# CDR mutations in a nanobody modelled against a DUF192 protein

The target is a DUF192 domain-containing protein from an Actinomycetota bacterium.

Target sequence, possibly one domain of the protein: MRVDHQVQPSVGVRASGRLRFSVTAPHCQGQLRLMVLDREGRVQHRMPLDPRGVRTPLQLTGFPRGEVFLVCAFCEDELVWSAPVLAG

Starting nanobody, numbered sequentially rather than by an antibody scheme: QVQLQESGGGLVQAGGSLRLSCAASGGTFSSYNAAWFRQAPGKAREFAAGISSDGGSTDYEDSVKGRFTISRDNAKNTMYLQMNSLKPEDTAVYYCAADRIEGGFYRALLRISRYWGKGTQVTVSS

Predicted structure:
């Protein structure tokens, strides 16, 4: 499924919260990517992930504090990890 | 590895009821969150109802609240959608989806689920 659907960011300049997490996905022999979804399933952020950075703490800024987001990791097109993350 | 098959659709008069089933095979359905989505003619596929892997949490689209009930029987690897007080605007192909996610993000299954059924048609006549 193509995931580059245009989504208006809900995390504009007034959003000061951070998502803090570590991806614990299995070894990926291809491109590892992250996707962040809100509670309605809207894509908030996408980024590539260096496989050497798996299990390294990551921090994404610009999210509204107190809201929970689903952080997903894909190896190529296969979901290999996800976690709900509270913005704080 | 999970294969999903919907059944129970059909033609029903407004005000009537139907019960849809989503049977899972080839995997551990009891470890997956699941949801029903529907697609009316000319419209995008949309969320109808979702349920956690253990059945302890549910969510519904506003237009179906109080009329639809999602449930699951993990011993039978089956999810259900009981649809009561059906209206013509409920006419759609209904799809089940499931995947290993947590946190009540059932609506996200539309974008991230690997496993989908082929759909079952529900037609509500006035």
């Amino acid at each position: 499924m193509r995931v580059d659907h245009q989504v208006q960011p809900s995390v504009g300049v007034r959003a000061s919260g951070r998502l803090r997490f570590s991806v614990t996905a299995p070894h990926c022999q291809g491109q590892l990517r992250l996707m962040v979804l809100d509670r309605e399933g809207r894509v908030q952020h996408r980024m590539p992930l260096d496989p050497r950075g798996v299990r390294t703490p990551l921090q994404l800024t610009g999210f509204p504090r107190g809201e929970v987001f689903l952080v997903c990791a894909f190896c190529e097109d296969e979901l290999v990890w996800s976690a709900p993350v509270l913005a704080g | 590895q999970v294969q999903l098959q919907e059944s129970g659709g059909g033609l029903v008069q407004a005000g009537g009821s139907l019960r849809l089933s989503c049977a899972a095979s080839g995997g551990t359905f009891s470890s997956y969150n699941a949801a029903w989505f529907r697609q009316a003619p000319g419209k995008a596929r949309e969320f109808a109802a979702g349920i956690s892997s253990d059945g302890g949490s549910t969510d519904y689209e506003d237009s179906v609240k109080g009329r639809f009930t999602i449930s699951r029987d993990n011993a039978k690897n089956t999810m259900y959608l009981q649809m009561n007080s059906l209206k013509p605007e409920d006419t759609a192909v209904y799809y089940c989806a499931a995947d290993r996610i947590e946190g009540g993000f059932y609506r996200a299954l539309l974008r991230i689920s690997r496993y989908w059924g082929k759909g079952t048609q529900v037609t509500v006549s006035s």

All structures and effects described here are model predictions, and none has been checked by experiment.

## Round 1: I101D, G103R and R114K

All three mutations lie in the nanobody's CDR3. I101 grazes target L79 and S82, G103 grazes target P84, and R114 forms a salt bridge with target E78. Predicted binding is weaker, so the starting design remains the incumbent, the best so far. K114 keeps the bridge, but D101 finds no steady partner and R103 only brushes target R39. The cost may lie in losing a hydrophobic side chain or in bringing two arginines together.

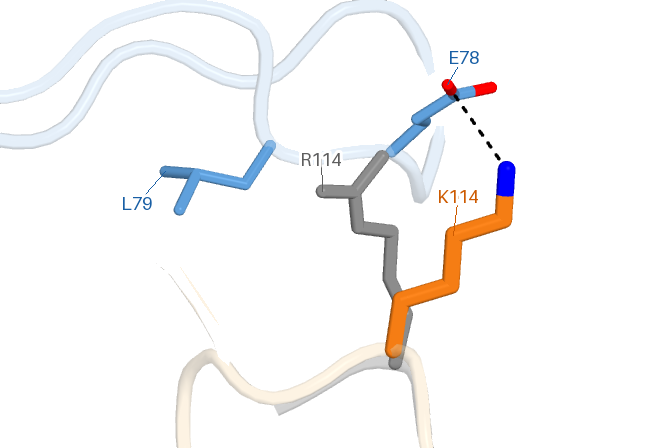
R114K beside target E78 and L79, with the old side chain gray, the new one orange and target residues blue. These views use one predicted model apiece and draw its polar contacts as dashes; the text goes by what most predictions agree on, which may be fewer bonds.

## Round 2: R111L

R111 in CDR3 hydrogen-bonds to the backbone of target G41 and rests against V43, close to the like charge of target R46. With leucine here, predicted binding is stronger, and the variant becomes the incumbent. L111 makes only light contact with target L37, G41 and V43, while binder R114 now packs against E78. Removing the arginine from beside R46 plausibly outweighs the lost hydrogen bond.

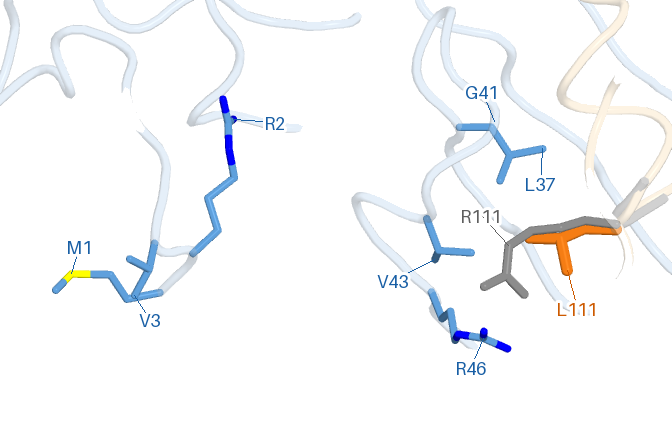
R111L with target L37, G41, V43 and R46.

## Round 3: D99E, R100K, F105Y and L111Y

In CDR3, D99 skims target L79, R100 skims S82, and L111 lies loosely by L37, G41 and V43. F105 nestles among target D38, R39, V68, F69 and L70. The predicted effect is strongly negative, and the incumbent stays. No reliable complex is modelled. A hydroxyl may fit poorly in the partly hydrophobic site around F105, but the four mutations cannot be separated.

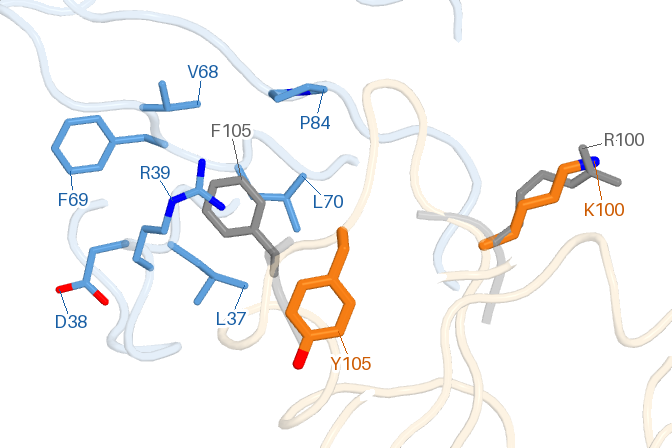
F105Y and R100K laid onto the incumbent's pose, with target D38, R39, V68, F69, L70 and P84.

## Round 4: I101F, L109V and R114N

Binder I101 lightly touches target L79 and S82, L109 has no steady contact, and R114 lies against target E78 and L79. The calculation heavily disfavors this combination, which is dropped. Its placement on the target is uncertain. Asparagine lacks the reach and charge that suit E78, although either other mutation could contribute.

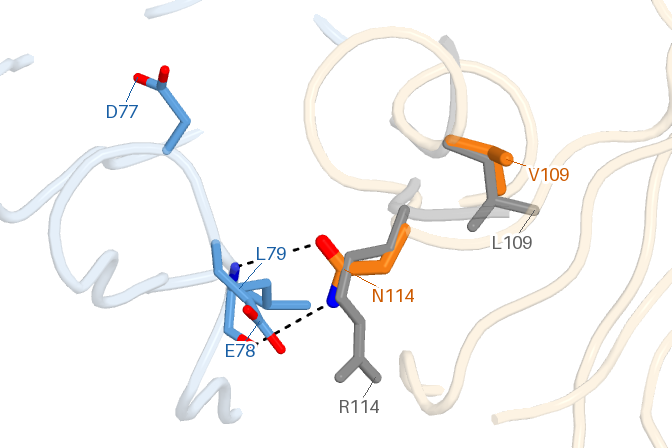
R114N and L109V, with target D77, E78 and L79.

## Round 5: I101Y, R107S and R114F

Alongside I101 and R114, this round changes R107 in CDR3, which packs against target E40 and forms a salt bridge with it. Predicted binding is far weaker, leaving the incumbent in place. The model finds no dependable pose. Two positive charges facing target glutamates disappear together, a plausible cause that cannot be distinguished from the added bulk at 101.

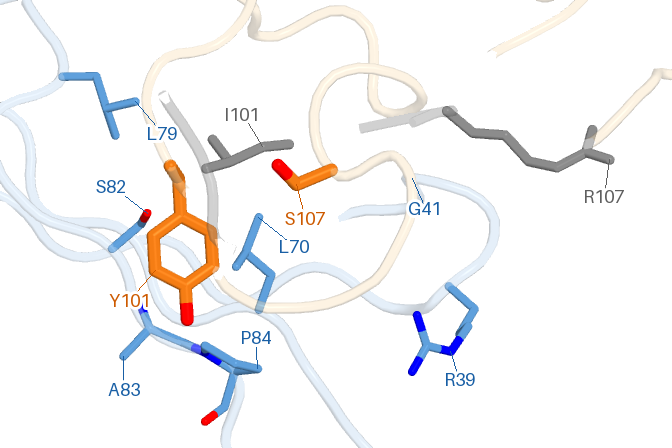
I101Y and R107S laid onto the incumbent's pose, with target R39, G41, L70, L79, S82 and P84.

## Round 6: L110E, L111K, I112V and R114K

In this stretch of CDR3, L110 has no steady partner and L111 grazes target L37, G41 and V43. I112 packs against target C72 and F74, and R114 against E78 and L79. The predicted effect is positive, and all four mutations enter the incumbent.

K111 now lies against L37 and V43, V112 against L37 and F74, and K114 forms a salt bridge with E78. E110 makes no steady contact. Elsewhere, binder I101 settles on target L70, while binder E102 packs on A83 and gains a backbone hydrogen bond to S82. The loop appears to seat better as a whole, so no single mutation earns the credit. Position 111 evidently tolerates a positive charge, perhaps because lysine's methylene chain can cover hydrophobic residues without arginine's broad charged head.

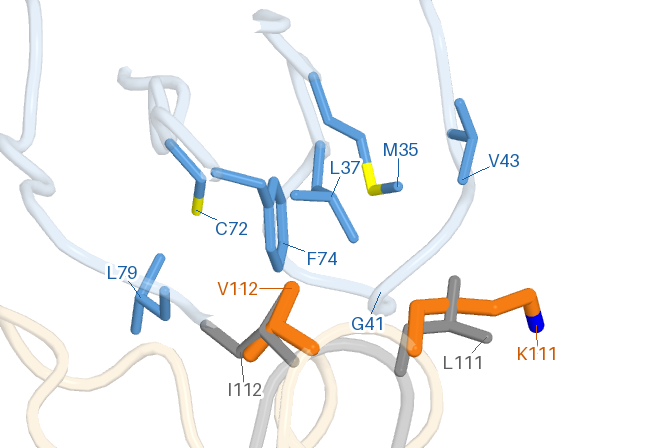
I112V and L111K, with target M35, L37, V43, C72 and F74.

## Round 7: D99A

Binder D99 makes only glancing contact with target L79. Replacing it with alanine leaves predicted binding about the same, and the incumbent keeps aspartate. A99 grazes L79 just as lightly, though binder E102 loses its packing on target A83. The carboxylate at 99 seems to contribute little.

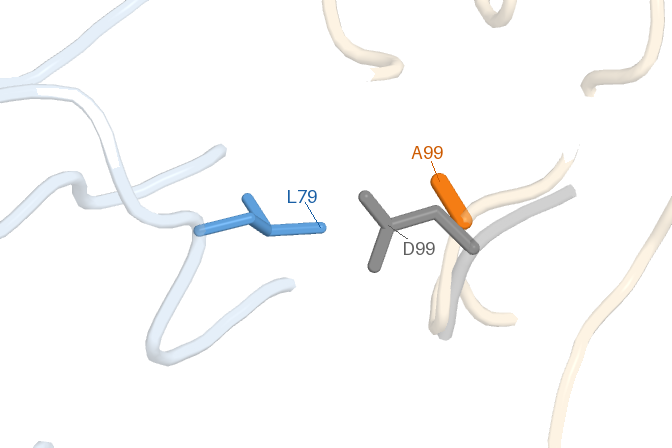
D99A beside target L79.

## Round 8: R100I, E102Q, F105N and K114H

Binder R100 skims target L79 and S82, while E102 hydrogen-bonds to S82 and packs on A83 and P84. F105 occupies its site by target V68, F69 and L70, and K114 pairs with E78. The set is strongly disfavored by the calculation and is discarded. No trustworthy pose emerges. Likely liabilities are a small polar amide in place of the phenyl ring and a mostly neutral histidine opposite E78.

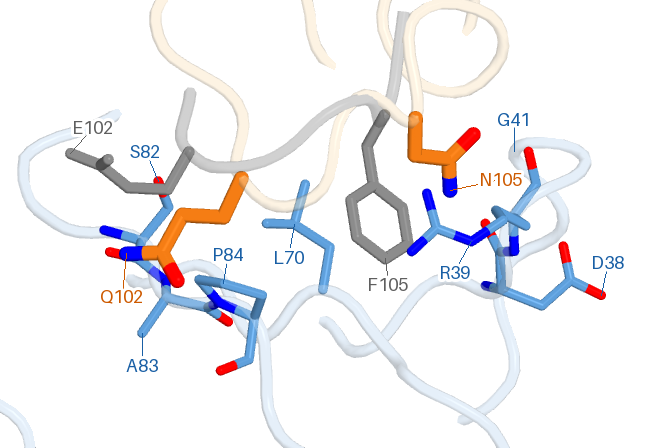
F105N and E102Q laid onto the incumbent's pose, with target D38, R39, L70, S82, A83 and P84.

## Round 9: F105S, A108I and K114E

Here F105 and K114, with the same partners as before, change together with A108, a CDR3 residue resting on target L37. Predicted binding is much weaker, and the incumbent stands. The variant cannot be placed with confidence. Each mutation could be responsible: serine removes the ring, isoleucine may crowd L37, and glutamate would repel E78.

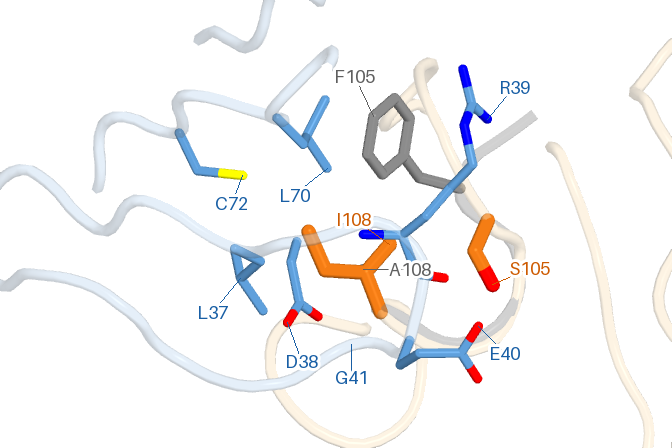
F105S and A108I laid onto the incumbent's pose, with target L37, D38, R39 and L70.

## Round 10: D99Y, V112Y and K114Y

Tyrosines replace binder D99, which grazes target L79, V112, which contacts L37 and F74, and K114, which pairs with E78. The predicted effect is sharply negative, so none is retained. Without a credible pose the cause is uncertain, but a ring may be too large at 112, and tyrosine at 114 cannot form a salt bridge.

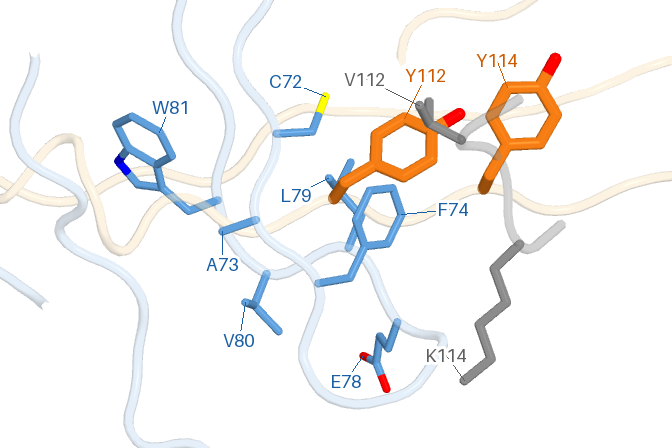
V112Y and K114Y laid onto the incumbent's pose, with target C72, F74, E78, L79 and W81.

## Round 11: I101Q, G104L, F105S and A108F

Binder I101 packs on target L70, G104 brushes R39, F105 spans D38, R39 and V68 to L70, and A108 meets L37. Predicted binding is far weaker, and the incumbent is unchanged. The binding mode is unresolved. Two hydrophobic contact residues become polar while two very small residues become bulky, which probably spoils the loop's fit.

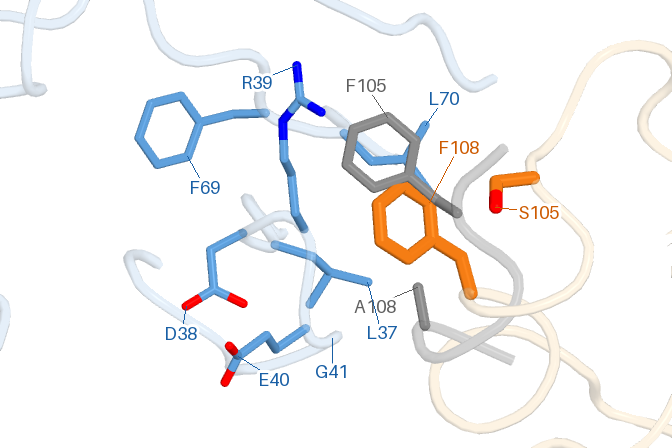
A108F and F105S, with target L37, D38, R39, F69 and L70.

## Round 12: R100F, G104L and R107Y

Binder R100 lightly touches target L79 and S82, G104 lightly touches R39, and R107 forms its salt bridge with E40. The calculation disfavors the variant by a wide margin, and it is set aside. F100 and L104 make the same faint contacts as their predecessors, and Y107 still packs against E40 but without the bridge. That lost charge pair is the clearest suspect, though it is not tested alone.

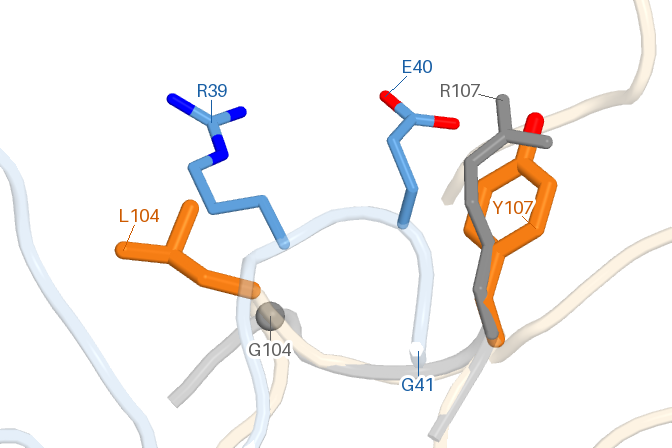
R107Y and G104L, with target R39, E40 and G41.

## Round 13: E102Q

Binder E102 makes a backbone hydrogen bond to target S82 and lies against A83 and P84. The predicted effect of glutamine is roughly neutral, so glutamate stays. Q102 only skims target L70, S82 and P84, and the hydrogen bond is gone. Neither that bond nor the negative charge appears essential.

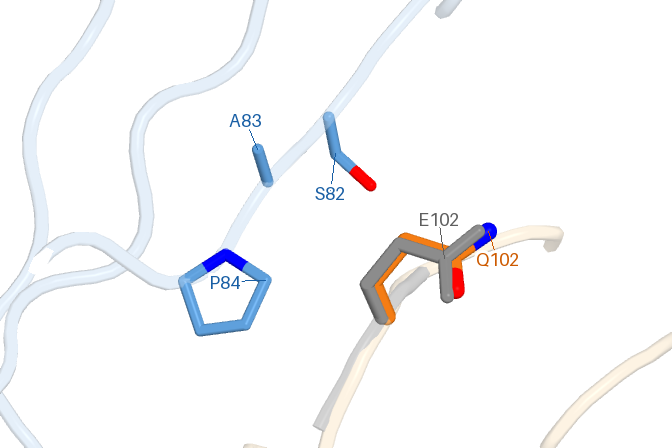
E102Q with target S82, A83 and P84.

## Round 14: A108P

The methyl group of binder A108 sits against target L37. With proline, predicted binding is much weaker, and alanine is kept. No convincing complex is obtained. Proline removes a backbone NH and restricts the chain, so it may distort the loop. Together with the isoleucine and phenylalanine variants, this suggests a position with little room for anything beyond alanine.

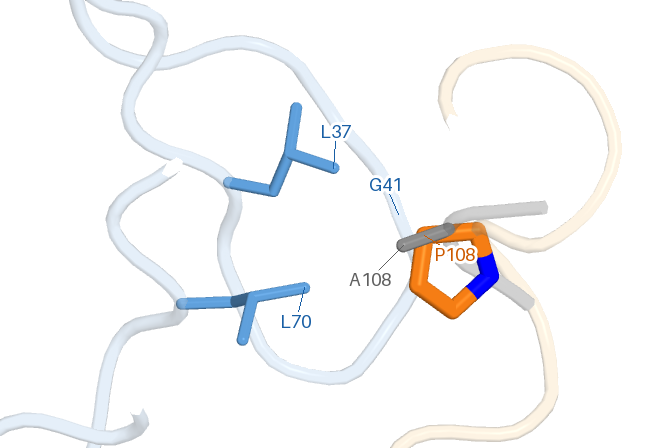
A108P with target L37, G41 and L70.

## Round 15: N33H, S53G and G104D

Neither N33 in CDR1 nor S53 in CDR2 steadily contacts the target, while G104 in CDR3 grazes target R39. The combination is favored by the calculation and becomes the incumbent. D104 forms a salt bridge with R39, H33 and G53 remain without steady contacts, and binder E102 loses its packing on target A83. The new charge pair is the most direct explanation, although indirect effects of the other two mutations cannot be excluded.

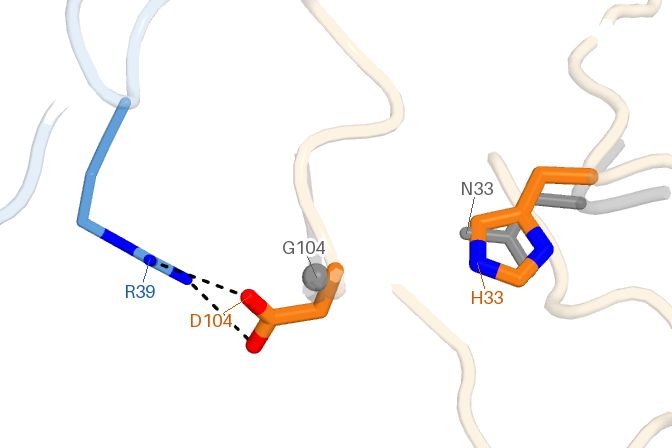
G104D and N33H, with target R39.

## Round 16: E102D, D104R and V112M

Binder E102 packs against and hydrogen-bonds to target S82, D104 pairs with R39, and V112 contacts L37 and F74. The predicted effect is strongly negative, and the incumbent holds. The model yields no reliable pose. Arginine at 104 would turn attraction to R39 into repulsion, and the longer methionine or shorter aspartate may add to the loss.

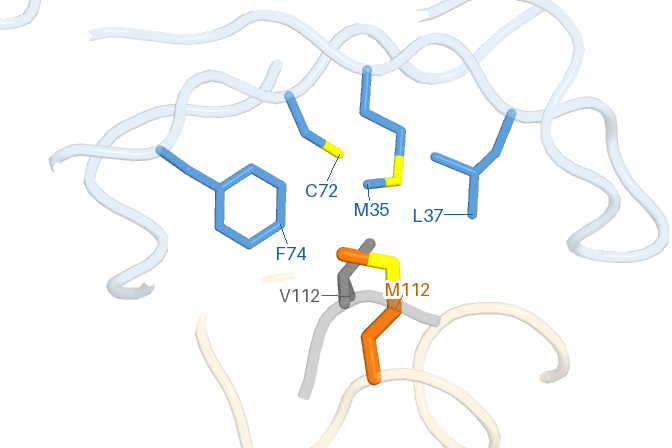
V112M with target M35, L37, C72 and F74.

## Round 17: R100F, D104P and Y115M

In CDR3, R100 skims target L79 and S82, D104 bridges to R39, and Y115 skims E78. Predicted binding is weaker, so these mutations are not carried forward. F100 keeps the light contacts, P104 merely brushes R39, and M115 has no steady partner. Binder E102 and K114 gain packing on target A83 and D77 respectively, while A108 leaves L37. These gains apparently fail to offset the lost salt bridge and L37 contact.

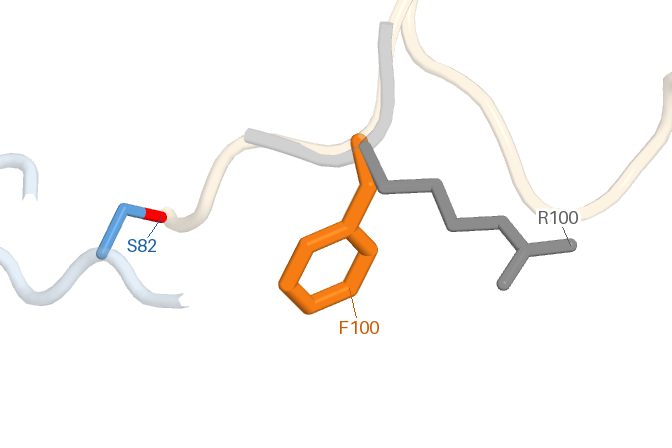
R100F beside target S82.

## Round 18: G103K

Binder G103 has only a faint contact with target P84. Lysine here is strongly disfavored by the calculation, and glycine remains. K103 has no steady partner. Binder E102 gains packing on target L70 and A83 but loses its hydrogen bond to S82, D104 loses its bridge to R39, and A108 leaves L37. These scattered changes suggest that glycine permits a backbone shape on which its neighbors depend, consistent with the weaker prediction for the G103R variant in round 1.

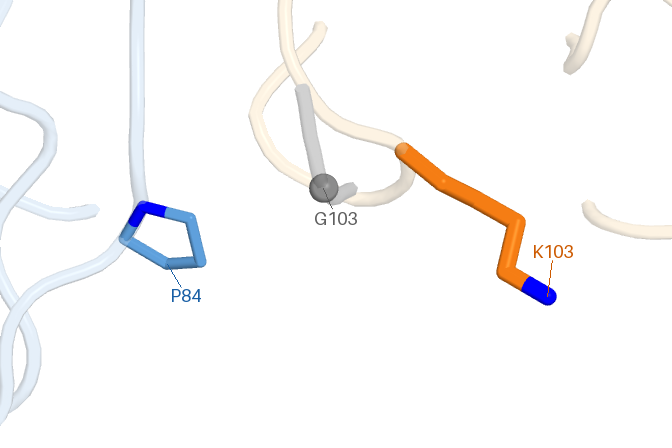
G103K beside target P84.

## The final design and what the target favors

The best design is the incumbent from round 15, which differs from the start by N33H, S53G, G104D, L110E, R111K, I112V and R114K. Its predicted binding is far stronger than that of the starting nanobody, and its interface is modelled with confidence.

Final sequence: QVQLQESGGGLVQAGGSLRLSCAASGGTFSSYHAAWFRQAPGKAREFAAGISGDGGSTDYEDSVKGRFTISRDNAKNTMYLQMNSLKPEDTAVYYCAADRIEGDFYRALEKVSKYWGKGTQVTVSS

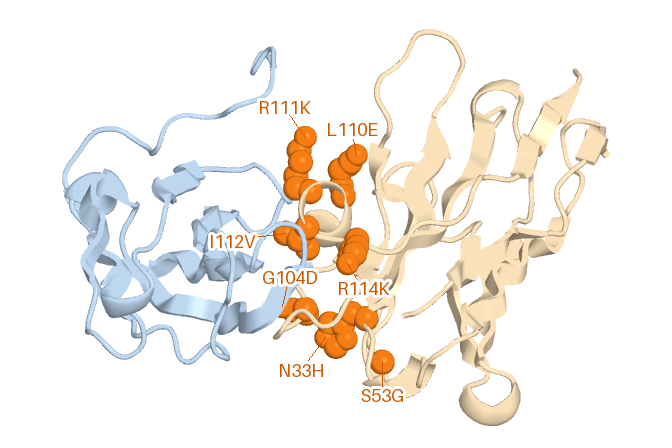
The final complex, with the target pale blue, the binder pale orange and side chains that differ from the start as orange spheres.

The predictions favor an interface carried by CDR3, with hydrophobic side chains on the target's strands. Binder F105 lies among target D38, R39, V68, F69 and L70, and I101 joins it on L70. Target L37 is met by a small alanine at 108, a compact valine at 112 that also reaches F74, and a lysine at 111 that also covers V43.

Around this core, the calculation favors complementary charges: aspartate at 104 facing target R39, arginine at 107 beside E40, and lysine or arginine at 114 facing E78. The pairing with E40 is less certain, since the final model shows packing there without a salt bridge. Binder positions 99 and 102 contact target L79 and S82 but tolerate alanine and glutamine respectively.

Single mutations argue against lysine in place of G103, proline at 108, and arginine rather than leucine at 111 near target R46. Evidence from combined mutations is less direct, but the predictions also disfavor replacing F105, enlarging 108 or putting methionine or tyrosine at 112, and removing or reversing the charges at 104, 107 and 114.